The target is an integrase from Pseudomonadota, possibly a single domain of the protein.

Target sequence: MKLTARQVETAKPKEKPYKLADGGGLYLLVNPNGKRYWRLKYRSLGKEKLLAIGVYPDVSLAEARSKREDAKRTLSAGNDPSLERKN

Starting minibinder: SIVEKQIALIEKILELFEKIVENGKYKLVDEAYEELDKLVDLIQEGDTKYIAKAYNLIIDLFDALKKGDKKAMRKLIKKGKKVAKKAKKAAAQ

All structures and changes in binding described here come from computation, and none has been measured.

## Variant 1: valine at 46

Replacing the binder's glycine 46 with valine is predicted to be deleterious. This loop position only grazes target Lys16, before and after, while binder Ile43 loses its packing against that lysine. Glycine allows backbone angles that branched valine resists, so the loop may shift. The starting design remains the reference, the best design so far.

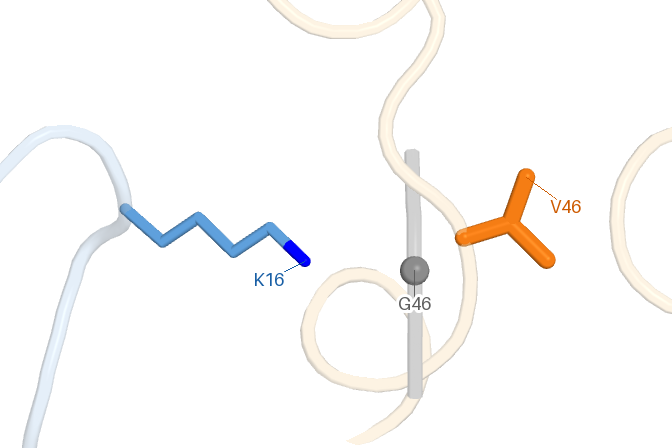
Glycine 46 to valine near target Lys16, with the old side chain gray, the new one orange and target residues blue. Dashes in these pictures mark polar contacts in a single prediction; the description keeps to bonds found in a majority of the models.

## Variant 2: tryptophan at 46

With glycine 46 changed to tryptophan, computed binding goes down sharply. Where glycine lightly touches target Lys16, the variant has no reliable placement on the target at all. Taken with valine, this suggests that the loop needs glycine's flexibility or small size.

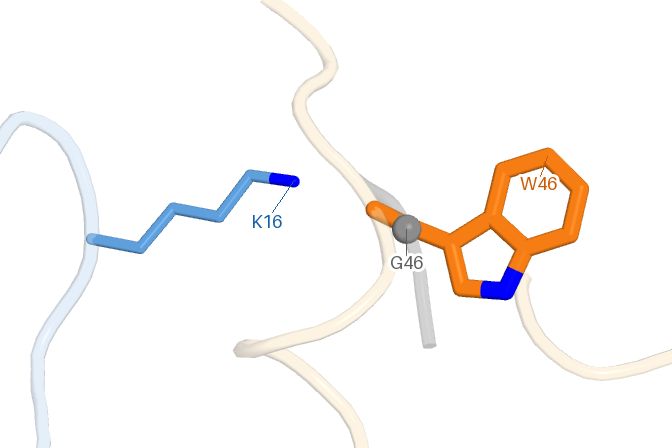
Glycine 46 to tryptophan, beside target Lys16.

## Variant 3: positions 33, 40 and 55

Tyrosine 33 to tryptophan, valine 40 to asparagine and tyrosine 55 to methionine together make the binder much less likely to bind, by the model. In the reference, binder Tyr33 rests on target Arg39 and Ala52, and binder Val40 on target Pro17, Lys19 and Leu29. Binder Tyr55 lies against target Pro17 and hydrogen-bonds to target Asn31. The variant finds no dependable pose, and the blame cannot be divided.

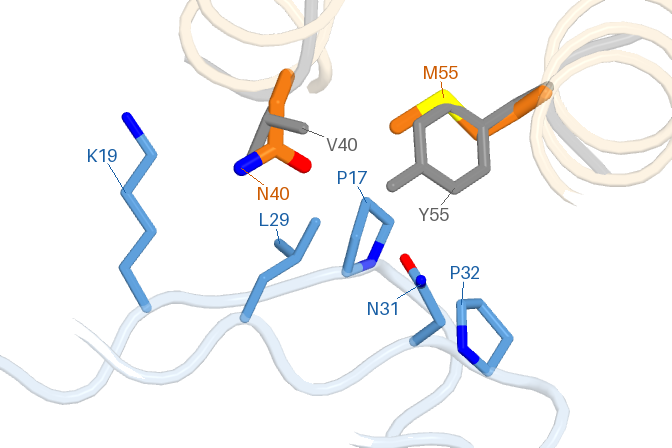
Valine 40 to asparagine and tyrosine 55 to methionine, overlaid on the reference pose near target Pro17, Leu29 and Asn31.

## Variant 4: arginine at 34

Glutamate 34 to arginine is predicted to be very harmful. The glutamate, on the binder's second helix, leans on target Lys49, but with arginine the docking becomes uncertain. This face of the target is rich in lysine and arginine, so charge repulsion is a plausible cause.

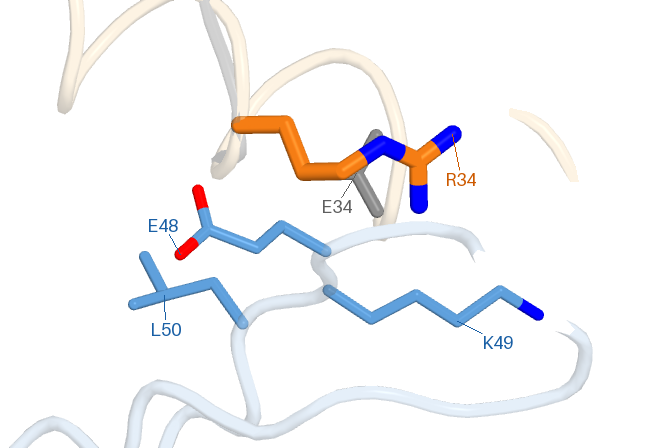
Glutamate 34 to arginine, overlaid on the reference pose near target Glu48, Lys49 and Leu50.

## Variant 5: aspartate at 40

Changing valine 40 to aspartate greatly decreases predicted affinity, and no trustworthy complex emerges. The valine covers a largely nonpolar patch made by target Pro17, Leu29 and Lys19. Burying a carboxylate there would mean stripping away its water, a cost that the nearby lysine apparently cannot repay.

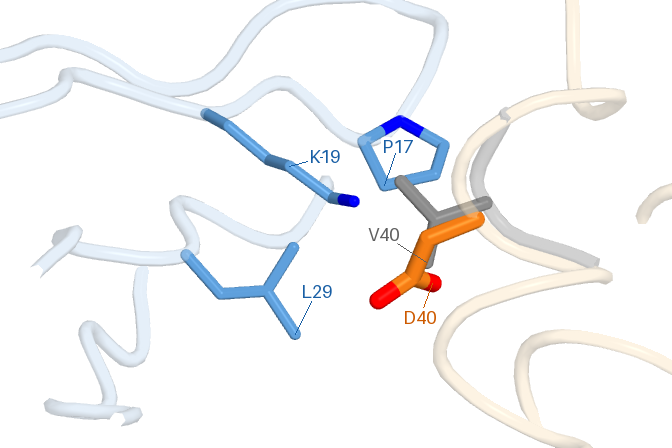
Valine 40 to aspartate, overlaid on the reference pose near target Pro17, Lys19 and Leu29.

## Variant 6: positions 37, 41 and 47

This variant combines aspartate 37 to glutamate, aspartate 41 to glycine and aspartate 47 to serine, and computed binding goes down steeply. Binder Asp37 forms salt bridges with target Lys19 and Lys41 and a hydrogen bond with target Tyr27. Binder Asp41 also pairs with Lys19, and binder Asp47 lies against target Lys16. The variant has no settled pose, perhaps because this charged network is disturbed in several places.

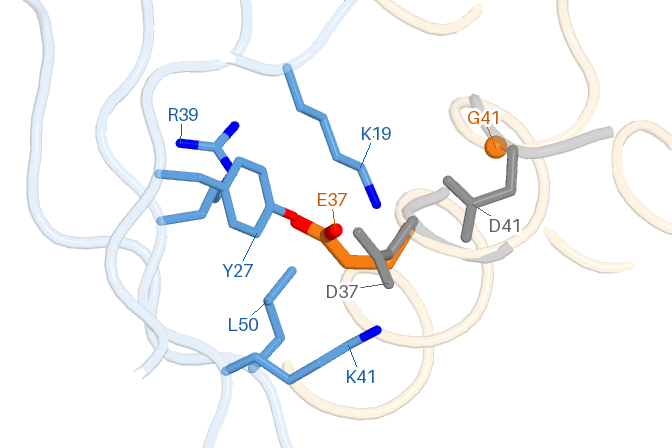
Aspartate 37 to glutamate and aspartate 41 to glycine, overlaid on the reference pose near target Lys19, Tyr27 and Lys41.

## Variant 7: positions 33, 34 and 44

Tyrosine 33 to phenylalanine, glutamate 34 to serine and glutamine 44 to arginine are jointly predicted to be strongly deleterious. The original residues touch target Arg39 and Ala52, Lys49, and the Pro17 backbone, respectively, the last through a hydrogen bond. The model cannot place the variant with confidence. Added positive charge may contribute, though no replacement is isolated.

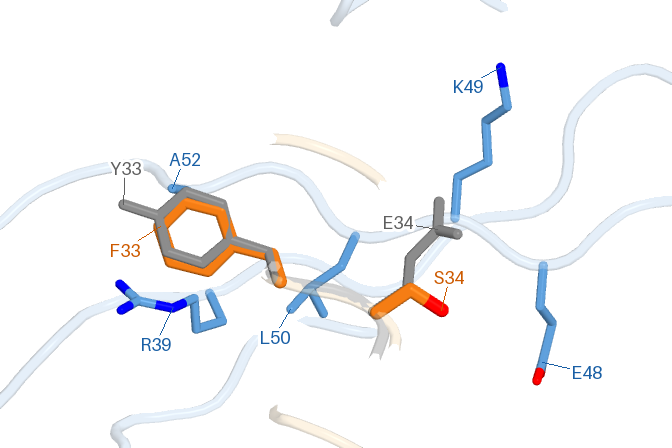
Tyrosine 33 to phenylalanine and glutamate 34 to serine, overlaid on the reference pose near target Arg39, Lys49 and Ala52.

## Variant 8: asparagine at 37

When aspartate 37 becomes asparagine, predicted affinity decreases sharply and the pose is no longer dependable. Asparagine is nearly the same shape and could still hydrogen-bond to target Tyr27, but it cannot form salt bridges with target Lys19 and Lys41. The charge therefore seems to matter here.

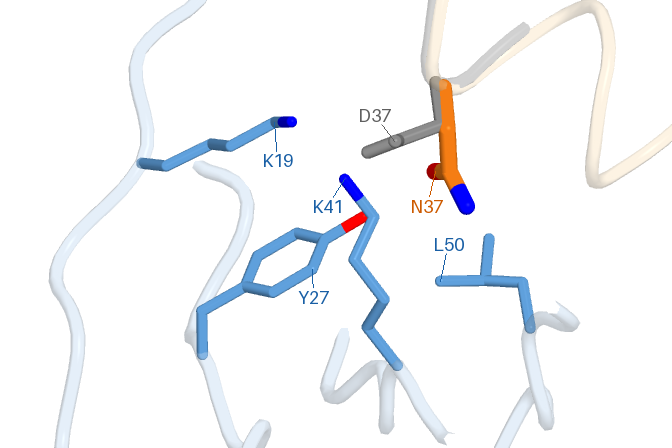
Aspartate 37 to asparagine, overlaid on the reference pose near target Lys19, Tyr27 and Lys41.

## Variant 9: tyrosine at 66

Lysine 66 to tyrosine, on the binder's third helix, is predicted to be harmful. The lysine just brushes target Val55, and the tyrosine makes no lasting contact with the target. So small a change in contacts does little to explain the result.

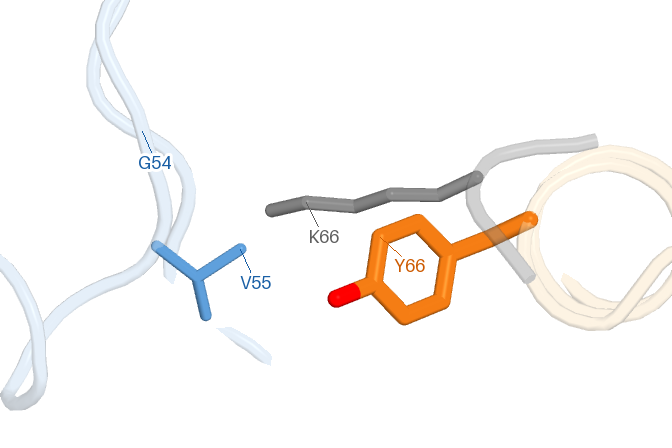
Lysine 66 to tyrosine, near target Gly54 and Val55.

## Variant 10: positions 47, 55 and 63

With aspartate 47 to glutamate, tyrosine 55 to phenylalanine and aspartate 63 to glutamate, the design is far less likely to bind, by the model. No reliable pose remains. Phenylalanine lacks the hydroxyl available to bond with target Asn31, and the glutamates lengthen side chains that meet target Lys16 (from position 47) and Lys35 and Tyr37 (from 63). Replacements that look conservative can be costly in combination.

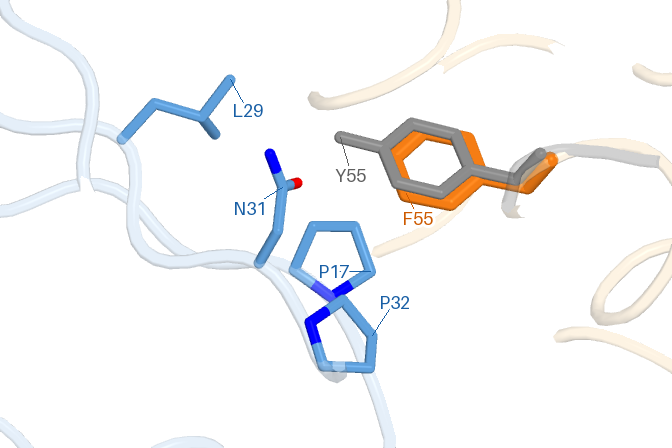
Tyrosine 55 to phenylalanine, overlaid on the reference pose near target Pro17, Asn31 and Pro32.

## Variant 11: positions 44, 55 and 59

Computed binding goes down a long way with glutamine 44 to serine, tyrosine 55 to leucine and isoleucine 59 to glutamine. Serine may be too short to reach the target's Pro17 backbone, and leucine's side chain cannot hydrogen-bond to target Asn31. Glutamine puts a polar group where binder Ile59 sits against target Asn31 and Tyr37. Any of these could explain the uncertain docking.

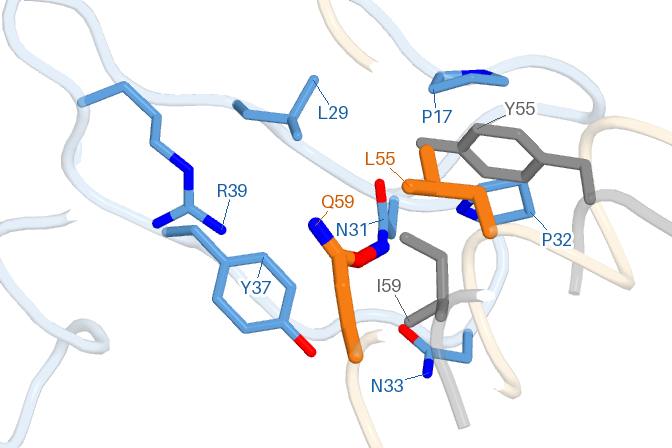
Isoleucine 59 to glutamine and tyrosine 55 to leucine, near target Pro17, Asn31 and Tyr37.

## Variant 12: positions 34, 44 and 55

Glutamate 34 to alanine, glutamine 44 to glutamate and tyrosine 55 to tryptophan are predicted to be very harmful as a set, leaving no credible complex. Alanine offers less surface to target Lys49, glutamate lacks the amide that can donate a hydrogen bond to the target's Pro17 backbone, and tryptophan may crowd target Asn31. Their separate effects are unknown.

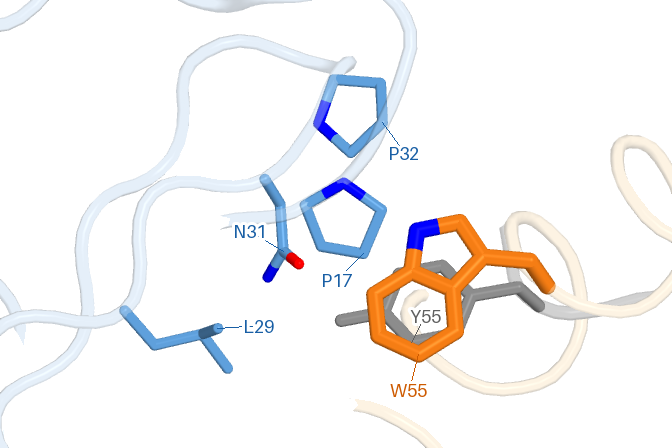
Tyrosine 55 to tryptophan, overlaid on the reference pose near target Pro17, Leu29 and Asn31.

## Variant 13: serine at 63

Aspartate 63 to serine greatly decreases predicted affinity. From the third helix, the aspartate forms a salt bridge with target Lys35 and a hydrogen bond with target Tyr37. Serine is shorter and uncharged, and the variant's unsettled placement suggests that this helix relies on the acid as an anchor.

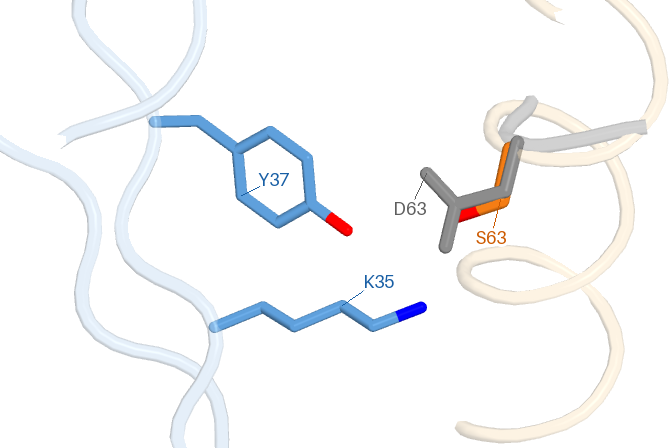
Aspartate 63 to serine, overlaid on the reference pose near target Lys35 and Tyr37.

## Variant 14: glutamate at 37

On its own, aspartate 37 to glutamate is predicted to be strongly deleterious, with no convincing pose. The charge is kept, but an extra methylene probably moves it out of register with target Lys19, Lys41 and Tyr27. This replacement could by itself account for the result of variant 6.

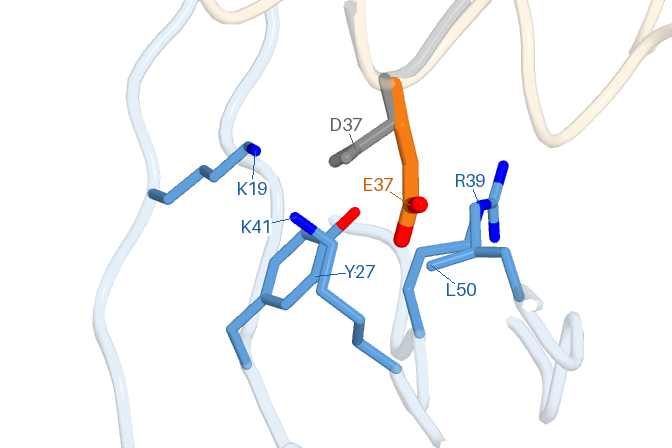
Aspartate 37 to glutamate, overlaid on the reference pose near target Lys19, Tyr27 and Lys41.

## Variant 15: tyrosine at 37

Changing aspartate 37 to tyrosine sends computed binding far down, and the model cannot settle on a complex. A bulky neutral ring replaces the acid that links target Lys19, Lys41 and Tyr27. Alongside asparagine and glutamate, this implies that the site needs both negative charge and short reach.

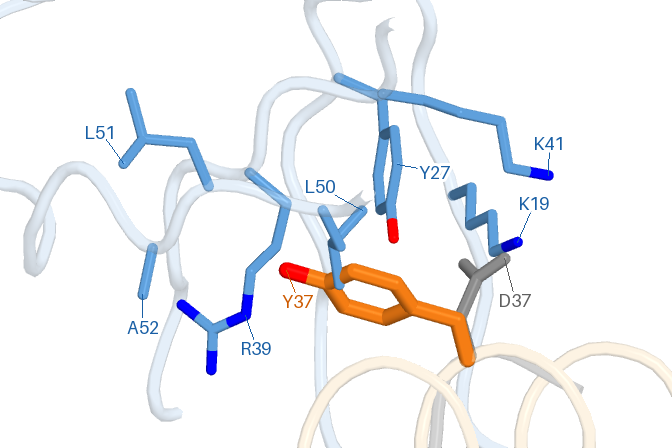
Aspartate 37 to tyrosine, overlaid on the reference pose near target Lys19, Tyr27, Lys41 and Leu50.

## Variant 16: tyrosine at 47

Aspartate 47 to tyrosine is predicted to be beneficial. The aspartate, in the binder's loop, touches only target Lys16. The tyrosine spreads across target Glu15, Lys16 and Pro17 and hydrogen-bonds to the Glu15 backbone, while binder Gln44 gains a backbone hydrogen bond with Lys16. A broad ring with a polar tip seems to suit this target loop better than a short acid. This variant becomes the reference.

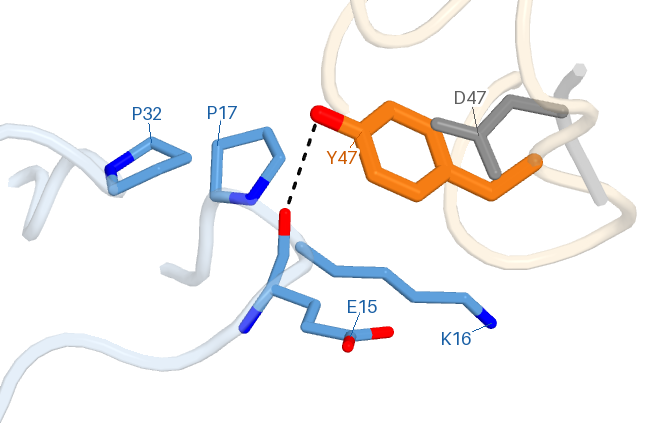
Aspartate 47 to tyrosine, beside target Glu15, Lys16 and Pro17.

## Variant 17: positions 37, 44 and 55

Adding aspartate 37 to glutamate, glutamine 44 to glutamate and tyrosine 55 to phenylalanine makes the design much less likely to bind, by the model. The replacements alter residues that bond to target Lys19, Lys41 and Tyr27, to Lys16 and Pro17, and to Asn31, respectively, and the docking turns unreliable. Glutamate 37 is already costly alone, so little can be inferred about the other two. The reference stays as it is.

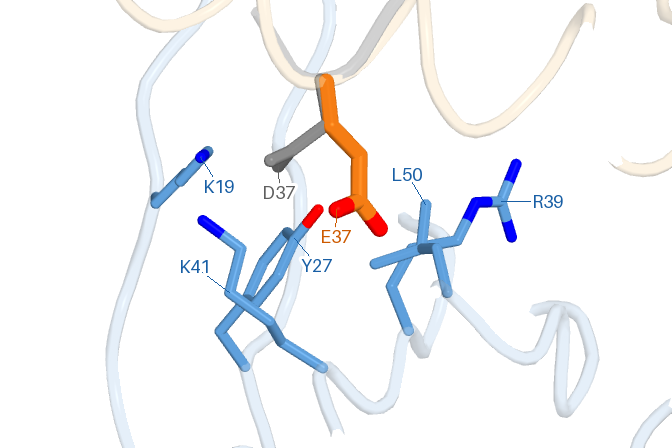
Aspartate 37 to glutamate, overlaid on the reference pose near target Lys19, Tyr27, Lys41 and Leu50.

## Variant 18: positions 27, 33 and 59

With lysine 27 to histidine, tyrosine 33 to alanine and isoleucine 59 to valine, predicted affinity increases. Binder His27 touches target Lys86, where the lysine had no stable partner. Binder Ala33 keeps contact with target Arg39 but gives up Ala52. Binder Val59 meets target Asn31, Lys35 and Tyr37, with a backbone hydrogen bond to Tyr37, whereas the reference's isoleucine reaches only Asn31.

Elsewhere, binder Asp30 gains packing on target Leu51 and hydrogen bonds to target Ser82 and the Ala52 backbone, while binder Asp63 loses its hydrogen bond to target Tyr37. Smaller side chains may let the helices sit closer, but no single replacement can be credited. All three pass into the new reference.

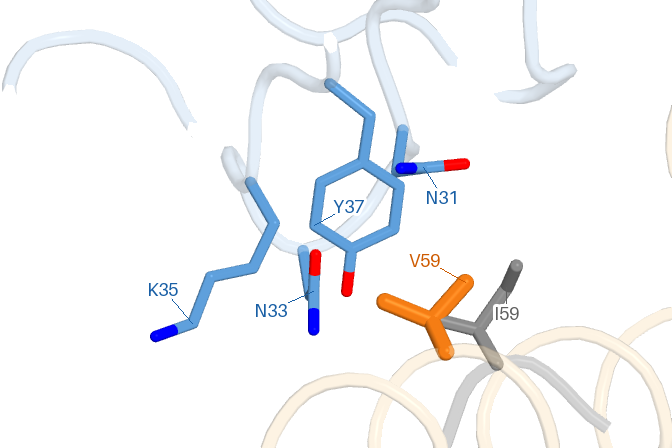
Isoleucine 59 to valine, near target Asn31, Lys35 and Tyr37.

## Variant 19: glutamine at 36

Leucine 36 to glutamine is predicted to be helpful, and it is kept. The leucine, on the second helix, makes only glancing contact with target Leu29. Glutamine rests against that residue and hydrogen-bonds to target Arg39. Its hydrocarbon stem and amide tip appear to match a spot where nonpolar and charged residues meet.

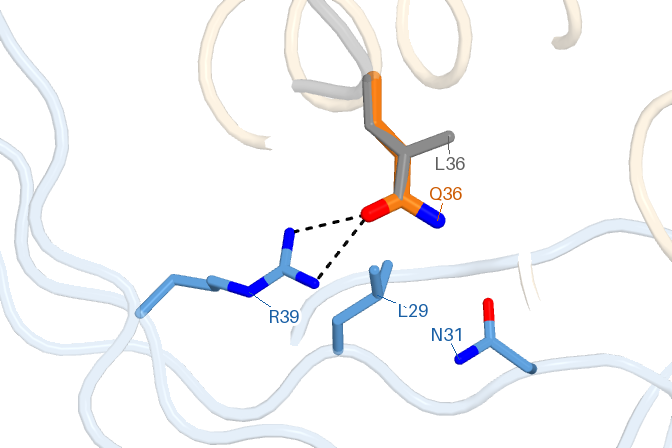
Leucine 36 to glutamine, near target Leu29, Asn31 and Arg39.

## The resulting design

The best design overall is variant 19, which differs from the start by His27, Ala33, Gln36, Tyr47 and Val59. Its computed binding is far above that of the starting design, and its interface is modelled with confidence.

Final sequence: SIVEKQIALIEKILELFEKIVENGKYHLVDEAAEEQDKLVDLIQEGYTKYIAKAYNLIVDLFDALKKGDKKAMRKLIKKGKKVAKKAKKAAAQ

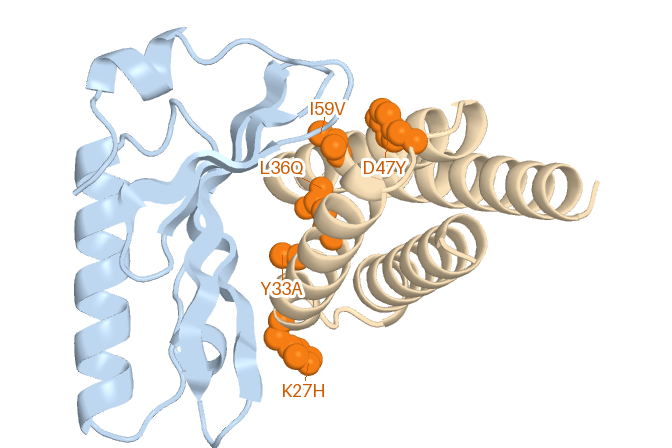
The whole final complex, with the target pale blue, the binder pale orange and side chains that differ from the start as orange spheres.

## What this target wants

The predictions favor acids placed precisely against the target's basic residues. The clearest are binder Asp37, between target Lys19 and Lys41, and binder Asp63, at target Lys35. In the final model, binder Asp41 also pairs with target Lys19, and binder Asp30 with target Arg85.

Around these, they favor nonpolar valine at binder position 40 over target Pro17 and Leu29, tyrosine at 47 along the target's Glu15 to Pro17 loop, and glutamine at 36 toward target Arg39. Alanine at 33 and valine at 59 are supported only together with histidine at 27. Binder Gln44 and Tyr55 supply hydrogen bonds and seem worth keeping, though neither is replaced alone.

The predictions argue against lengthening or neutralizing binder Asp37, removing the acid at 63, and placing an acid at 40. They also disfavor arginine at 34, tyrosine at 66 and bulky replacements for the binder's Gly46.